# Antibody variants against the SecY-interacting protein Syd

Target, Syd from Alteromonadaceae: MSVQIDDALKQFFTLKQDNQQWVEYDCEWTSPCVNKVDEAQGLCSWQPIQREQSVNLDNINQALSLELHPDVVAFYCSFFAPTLDAEFAGNQLNLIQAWNAQDFTILQENIIGHLLMKQKLKQAPTVFIAATDDDQYIISVDNQTGAVMLEMVGRNPQRQLADSLASFILQLS

Starting antibody Fv: VH: QVQLQESGPGLVKPSETLSLTCTVSGFSISTAFLHWVRQAPGKGLEWLGVIYGDIFELYNTPFTSRLTISVDTSKNQFSLKLSSVTAADTAVYYCARLHIGYLDHWGQGTLVTVSS VL: EIVLTQSPDFQSVTPKEKVTITCRASQSIKNFLHWYQQKPDQSPKLLIKHASELESGIPSRFSGSGSGTDFTLTINSLEAEDAATYYCQQLNNLRITFGQGTKLEIK

A model of the two together, with the target as the first chain:
Amino acid sequence: MSVQIDDALKQFFTLKQDNQQWVEYDCEWTSPCVNKVDEAQGLCSWQPIQREQSVNLDNINQALSLELHPDVVAFYCSFFAPTLDAEFAGNQLNLIQAWNAQDFTILQENIIGHLLMKQKLKQAPTVFIAATDDDQYIISVDNQTGAVMLEMVGRNPQRQLADSLASFILQLS
Amino acid sequence: QVQLQESGPGLVKPSETLSLTCTVSGFSISTAFLHWVRQAPGKGLEWLGVIYGDIFELYNTPFTSRLTISVDTSKNQFSLKLSSVTAADTAVYYCARLHIGYLDHWGQGTLVTVSS
Amino acid sequence: EIVLTQSPDFQSVTPKEKVTITCRASQSIKNFLHWYQQKPDQSPKLLIKHASELESGIPSRFSGSGSGTDFTLTINSLEAEDAATYYCQQLNNLRITFGQGTKLEIK
């Protein structure tokens, strides 16, 4: 592996921190990521929090009798961080991350639900990694190949965006 | 907060259909994995099946020909129908919510007796 | 189908004793084994998740251990209110199975 997912994410987080992008703050939904809170504007500054090496998505593998692509595991298990606005090739997206431990639990349930929908529709398994500004489309990882895909909800992926998740992340602005 | 409650007739005649409803509150039914589990008097827990919104349902193998689980999102309810019942179907019936691998919230249970 | 076999089926116990209940899976389930307590006329109550993680609000005298196929629930210094039936549970391929249960009675 020439580039690790956690290294690509660190570069992305550094970019977003250098731009001083604050995120929405909800005191009923706080996170170890929170730094400084601006209660008047409902915003907070943040930092990514590196998670323990033992963090995994094995619950999903067991629940569905499948094996998630290692890049997907690294993507969701390396940090707590906010979901952040980004751009890929001129198109807007929100790169998904788990904000806190409860969010990580909800994320796992949502991944299972997505994979069950793919299974019901007899489609190859994918795992979402980003929302787009069109609610009909998500950005996903092909679970077999690790390629990053543009996927219409309910359909097989339509177009490959990158050969790997690390390459995709490194191209975000 | 999160609550589940079973309701339905406590007595069902043999060969008829057992029908129960679980009413939920404190969470969205359309984004939850919801299960039915039963327990015959003096016996262990027996999983019956699961539903996830209008997308997915799965039944324990012995029940595939007799069991239907359905959801009504407008009422925050999901239901169980078990056809062709016998005395062996006499049990306390529980509804429960799945949280990644385990059932974190259970209803209080309702006894259904199958007797003429 | 993954079968969970508990041992013993029944145990008569004395307060303050250490009690051990076992659950064996027919194939490896890693640490995806959960324990429930059911008192008479009550719903099951989650005690331990993921083999060893104590649920919030459960007394520290309860502990769990094991991985793979062999799992143990331990009650360290039994109390009278611990008289109940205990079940292990797993989920695989969205199918749940339970152990047959272990009933503890106070002697």

Residues are numbered sequentially along each chain. Antibody residues carry the prefix VH or VL, and residues without a prefix belong to Syd.

The site is mostly helical and draws on two stretches of Syd. The first includes D58, N59, Q62, A63, L64 and the loop residue S65, and it mainly faces VL. In the starting design, VL F32 rests against D58, N59 and Q62, while VL N92, VL N93 and VL L94 form hydrogen bonds to the target backbone at Q62 or A63.

The second stretch mainly faces VH. It runs from polar T105, Q108 and E109, which meet CDR-H3, through nonpolar I112, G113, L116 and M117, which meet CDR-H1 and CDR-H2, and ends at K120.

Nothing here was measured in a lab: the structures are computed, and each outcome is judged from the predicted interface.

## 1. VL K30R

Is predicted binding weaker or stronger with VL K30R? Weaker.

VL K30, in CDR-L1, has no consistent contact with Syd. Arginine keeps the positive charge but ends in a broader, flat group, and with it the complex cannot be modelled reliably. The contacts do not explain this loss. The starting design remains the best so far.

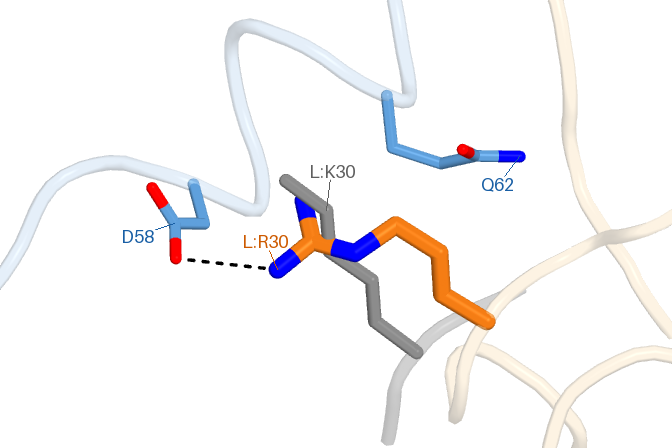
VL K30R is shown near D58 and Q62, with the old side chain in gray, the new one in orange and Syd residues in blue. Only one of the repeated predictions is pictured each time, with dashes for its possible hydrogen bonds; some don't hold up in repeat predictions, and the text doesn't count them.

## 2. VH I100H

Suppose VH I100H is swapped in: would that be an upgrade for binding? No, it is a predicted downgrade.

VH I100, in CDR-H3, lies against N59, Q108 and E109, so it spans both stretches of the site. The histidine mutant has no dependable placement on Syd. Even polar target residues offer carbon atoms to pack against, and a branched hydrocarbon may fit these better than a flat, polar ring. Isoleucine stays.

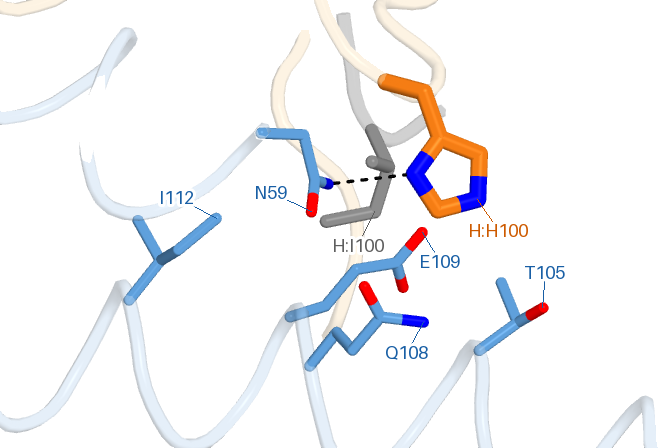
VH I100H is shown with Syd residues N59, T105, Q108, E109 and I112.

## 3. VH I100N

Does VH I100N undermine what the best design so far does well against Syd? Yes, it undermines predicted binding.

Asparagine is close to isoleucine in size, but it brings an amide to the position that touched N59, Q108 and E109. The modelled complex is again too uncertain for its contacts to be read. Two differently shaped polar residues have now fared worse, which suggests that nonpolar character matters here. The replacement is dropped.

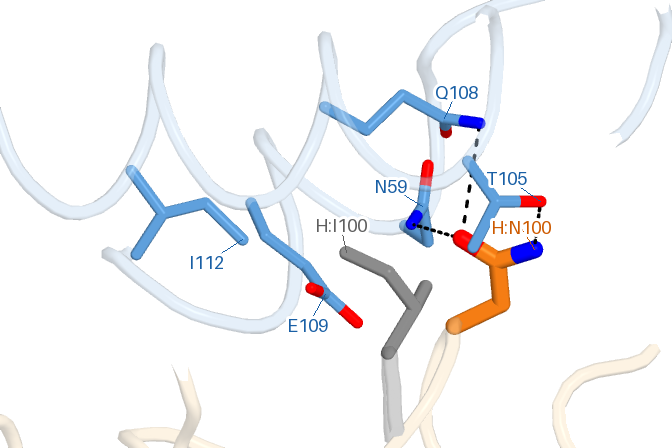
VH I100N appears among Syd residues N59, T105, Q108, E109 and I112.

## 4. VH H99R

Is the VH H99R mutant expected to keep, gain or lose binding? It is expected to gain, and by a large margin.

In CDR-H3, VH H99 touches T105 and forms a hydrogen bond with E109. Arginine instead makes a salt bridge with E109, and neighboring VH I100 picks up contact with T105. Farther away, a backbone hydrogen bond from VH I55 to K120 disappears.

Histidine is mostly uncharged at neutral pH, whereas arginine carries a positive charge on a long side chain. Pairing that charge with the glutamate is the likeliest source of the gain. This mutant becomes the best design so far.

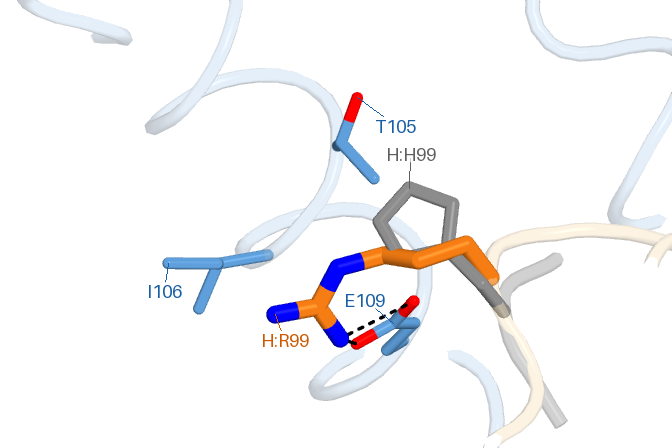
VH H99R is shown beside Syd residues T105, I106 and E109.

## 5. VH F56Y

Does VH F56Y impair binding to Syd? No, predicted binding is left about the same.

VH F56, in CDR-H2, leans against L116, and tyrosine does likewise. The ring they share probably supplies the contact, with little contribution from the added hydroxyl. The design keeps phenylalanine.

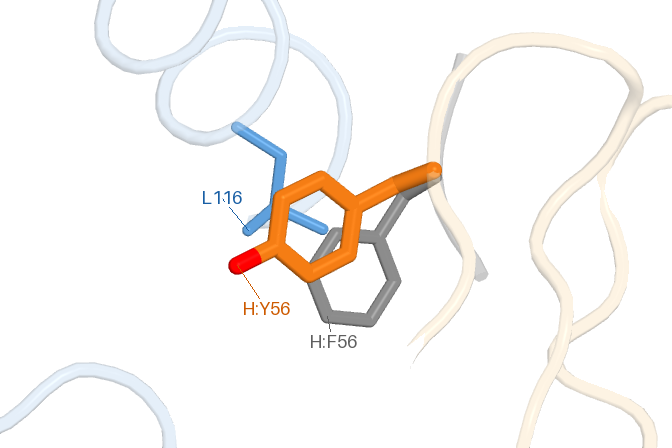
VH F56Y is shown next to Syd L116.

## 6. VL L94M

Weaker or stronger: how is the antibody predicted to bind with VL L94M? Stronger.

In the best design so far, VL L94 of CDR-L3 touches L116 and shares a backbone-to-backbone hydrogen bond with A63. Methionine preserves that bond and shifts its packing from L116 to A63 and L64. Both side chains are hydrophobic, but methionine is unbranched and more flexible, which may let it settle more closely against this helix. VL L94M is carried forward alongside VH H99R.

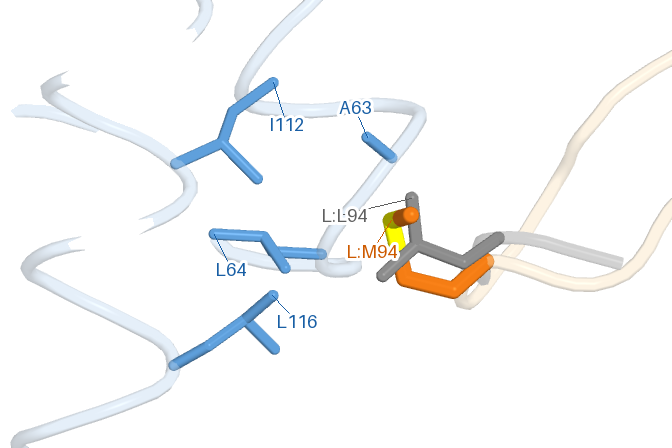
VL L94M is shown with Syd residues A63, L64, I112 and L116.

## 7. VH I55V

Would swapping in VH I55V be an upgrade for binding? No, the prediction is more of a wash.

VH I55, in CDR-H2, sits against M117. Valine is one carbon smaller, yet it touches both L116 and M117. Either branched hydrophobic residue seems adequate for this nonpolar surface, and touching an extra residue need not make a better interface. Isoleucine is retained.

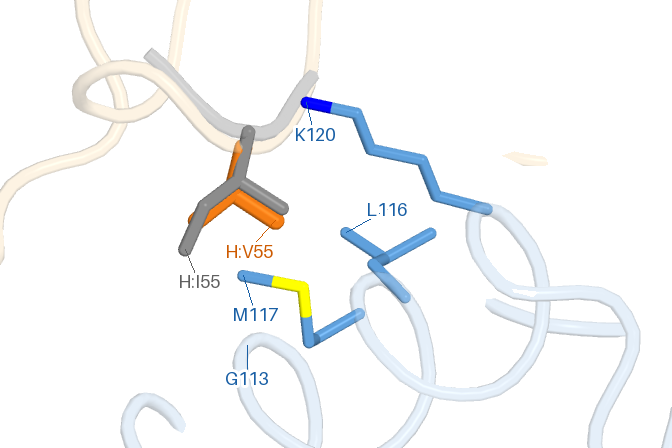
VH I55V appears with Syd residues G113, L116, M117 and K120.

## 8. VH F56Y

With VL M94 now in place, does VH F56Y undermine the best design so far? No, it keeps pace in predicted binding.

Tyrosine again takes over phenylalanine's contact with L116. Elsewhere, the VH I55 backbone regains its hydrogen bond to K120, and VL M94 reaches L116. These additions bring no clear benefit, and the replacement is not kept.

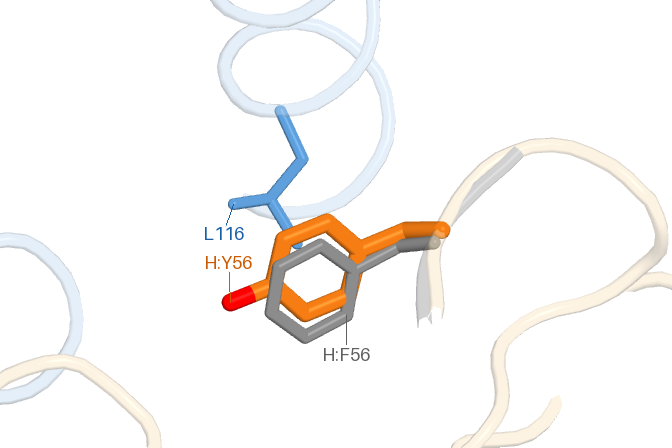
VH F56Y is drawn beside Syd L116.

## 9. VH F56L

Should we expect the VH F56L mutant to keep, gain or lose binding? It is expected to keep it.

Leucine meets L116 as phenylalanine does, which suggests that a hydrophobic side chain can serve here without an aromatic ring. VH R99 loses some close packing against E109, at no evident overall cost. The best design so far is unchanged.

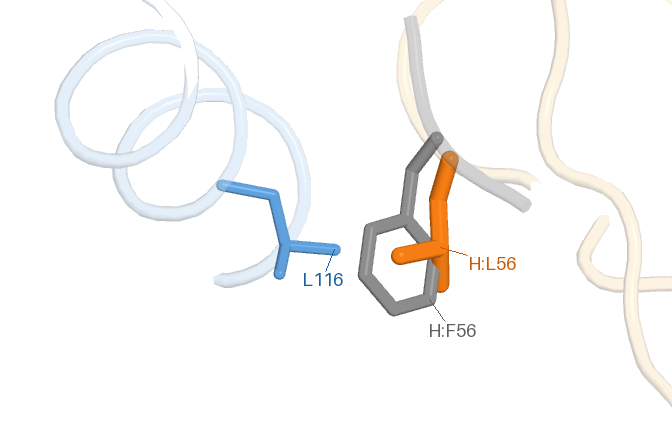
VH F56L is shown next to Syd L116.

## 10. VH G101V

Does VH G101V impair binding to Syd? No, it improves predicted binding.

VH G101, in CDR-H3, has no side chain and makes no lasting contact with the target. Valine reaches N59, and the backbone of VL L91 gains a hydrogen bond to Q62. VH R99 gives up packing against E109 but retains its salt bridge.

Valine may fill space that glycine leaves empty beside N59. It also restricts backbone motion and could steady the loop, although this mutant cannot separate the two effects. VH G101V joins the replacements carried forward.

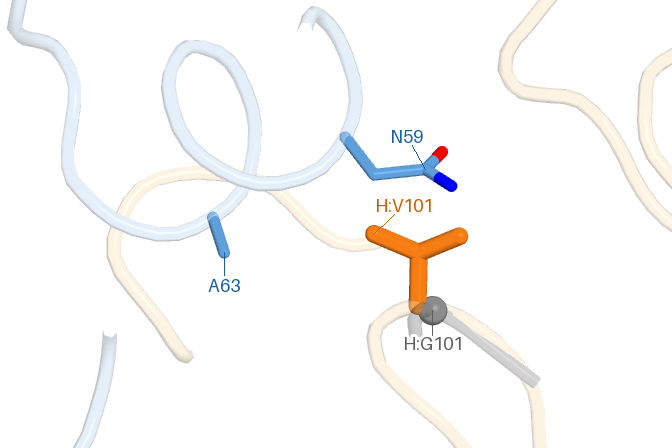
VH G101V is shown with Syd residues N59 and A63.

## 11. VH F56L

With VH V101 present, does VH F56L make predicted binding weaker or stronger? Neither.

Leucine once more preserves the contact with L116, which VH I55 now touches as well. The tolerance at this CDR-H2 position appears to survive the change in CDR-H3. Phenylalanine stays in the design.

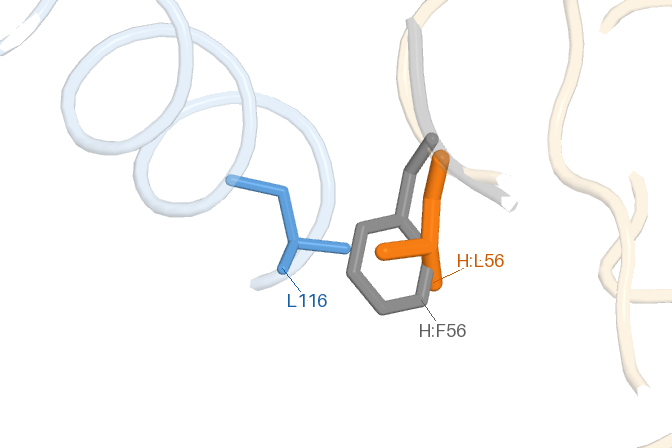
VH F56L is drawn beside Syd L116.

## 12. VH I100N

Suppose VH I100N is placed between VH R99 and VH V101: would that be an upgrade? No, it is a downgrade in modelled binding.

Isoleucine now nestles against N59, T105, Q108 and E109, and its backbone forms a hydrogen bond to E109. Asparagine keeps that bond and the N59 contact but loses the packing against T105, Q108 and E109.

A backbone bond can outlast a change of side chain, so the loss probably reflects the missing nonpolar packing. That reading also fits the earlier histidine and asparagine mutants. Isoleucine is retained.

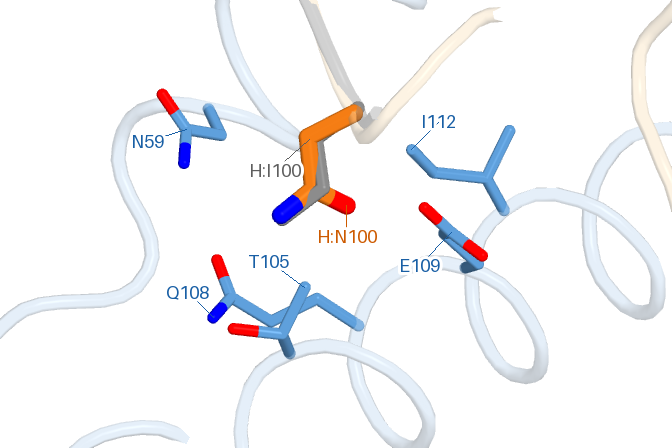
VH I100N is shown among Syd residues N59, T105, Q108, E109 and I112.

## 13. VL E55V

Does VL E55V undermine what the best design so far already does well? No, it is predicted to keep pace.

This CDR-L2 position has no persistent contact with Syd as either glutamate or valine. That probably explains why exchanging a negative charge for a hydrophobic group matters so little. The replacement is set aside.

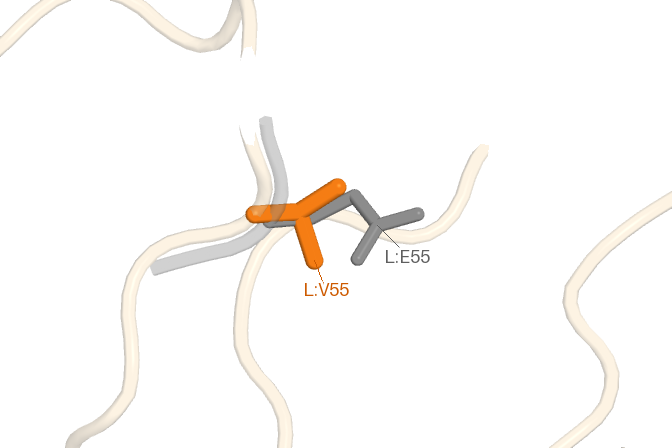
VL E55V is shown with no Syd residue near enough to be drawn.

## 14. VL N92H

Is the VL N92H mutant likely to keep, gain or lose binding? It is predicted to keep it.

In the best design so far, VL N92 of CDR-L3 forms a hydrogen bond to the backbone of Q62. Histidine instead rests against Q62 and bonds to S65. Both side chains can donate and accept hydrogen bonds, and the new contacts seem to offset the lost one. Asparagine stays.

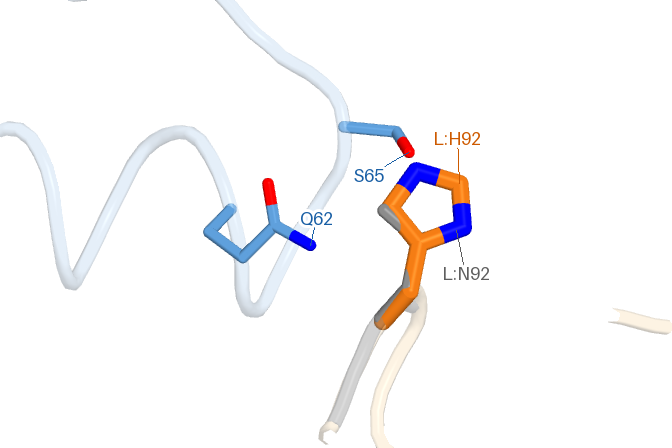
VL N92H is shown with Syd residues Q62 and S65.

## The best design overall

The top-ranked design combines VH H99R/G101V with VL L94M. Its interface is modelled with confidence, and its predicted binding is far better than that of the starting design.

Final sequence: VH: QVQLQESGPGLVKPSETLSLTCTVSGFSISTAFLHWVRQAPGKGLEWLGVIYGDIFELYNTPFTSRLTISVDTSKNQFSLKLSSVTAADTAVYYCARLRIVYLDHWGQGTLVTVSS VL: EIVLTQSPDFQSVTPKEKVTITCRASQSIKNFLHWYQQKPDQSPKLLIKHASELESGIPSRFSGSGSGTDFTLTINSLEAEDAATYYCQQLNNMRITFGQGTKLEIK

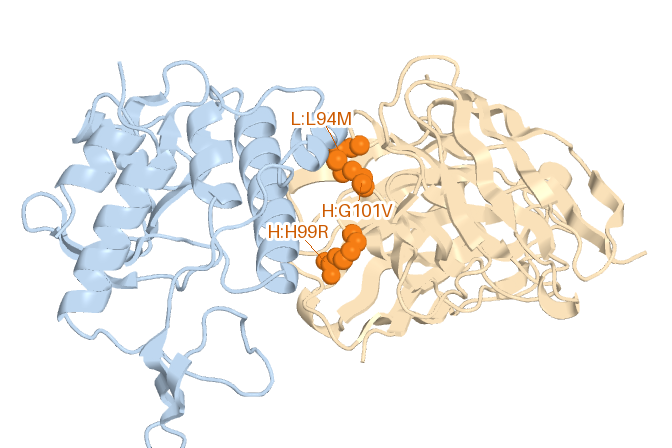
The final complex is shown with Syd in pale blue, the antibody in pale orange and the side chains of VH H99R/G101V and VL L94M as orange spheres.

## What Syd wants from a binder

In CDR-H3, the predictions favor a positive charge followed by two branched hydrophobic residues. VH R99 pairs with E109, VH I100 spans N59 and the T105 to E109 surface, and VH V101 adds packing at N59.

Along D58 to S65, they favor flexible, hydrophobic VL M94 against A63 and L64, with CDR-L3 hydrogen-bonded to the target backbone. Either asparagine or histidine serves at VL position 92. VL F32 and VL H50 also contact this stretch, though neither was varied.

The I112 to M117 patch is covered by aromatic and aliphatic residues, including the unvaried VH F33 and VH Y52. The predictions accept isoleucine or valine at VH position 55, and phenylalanine, tyrosine or leucine at VH position 56, with no clear preference.

They argue against polar histidine or asparagine at VH position 100. They also disfavor arginine at VL position 30, a reminder that even a conservative replacement outside the direct contacts needs checking.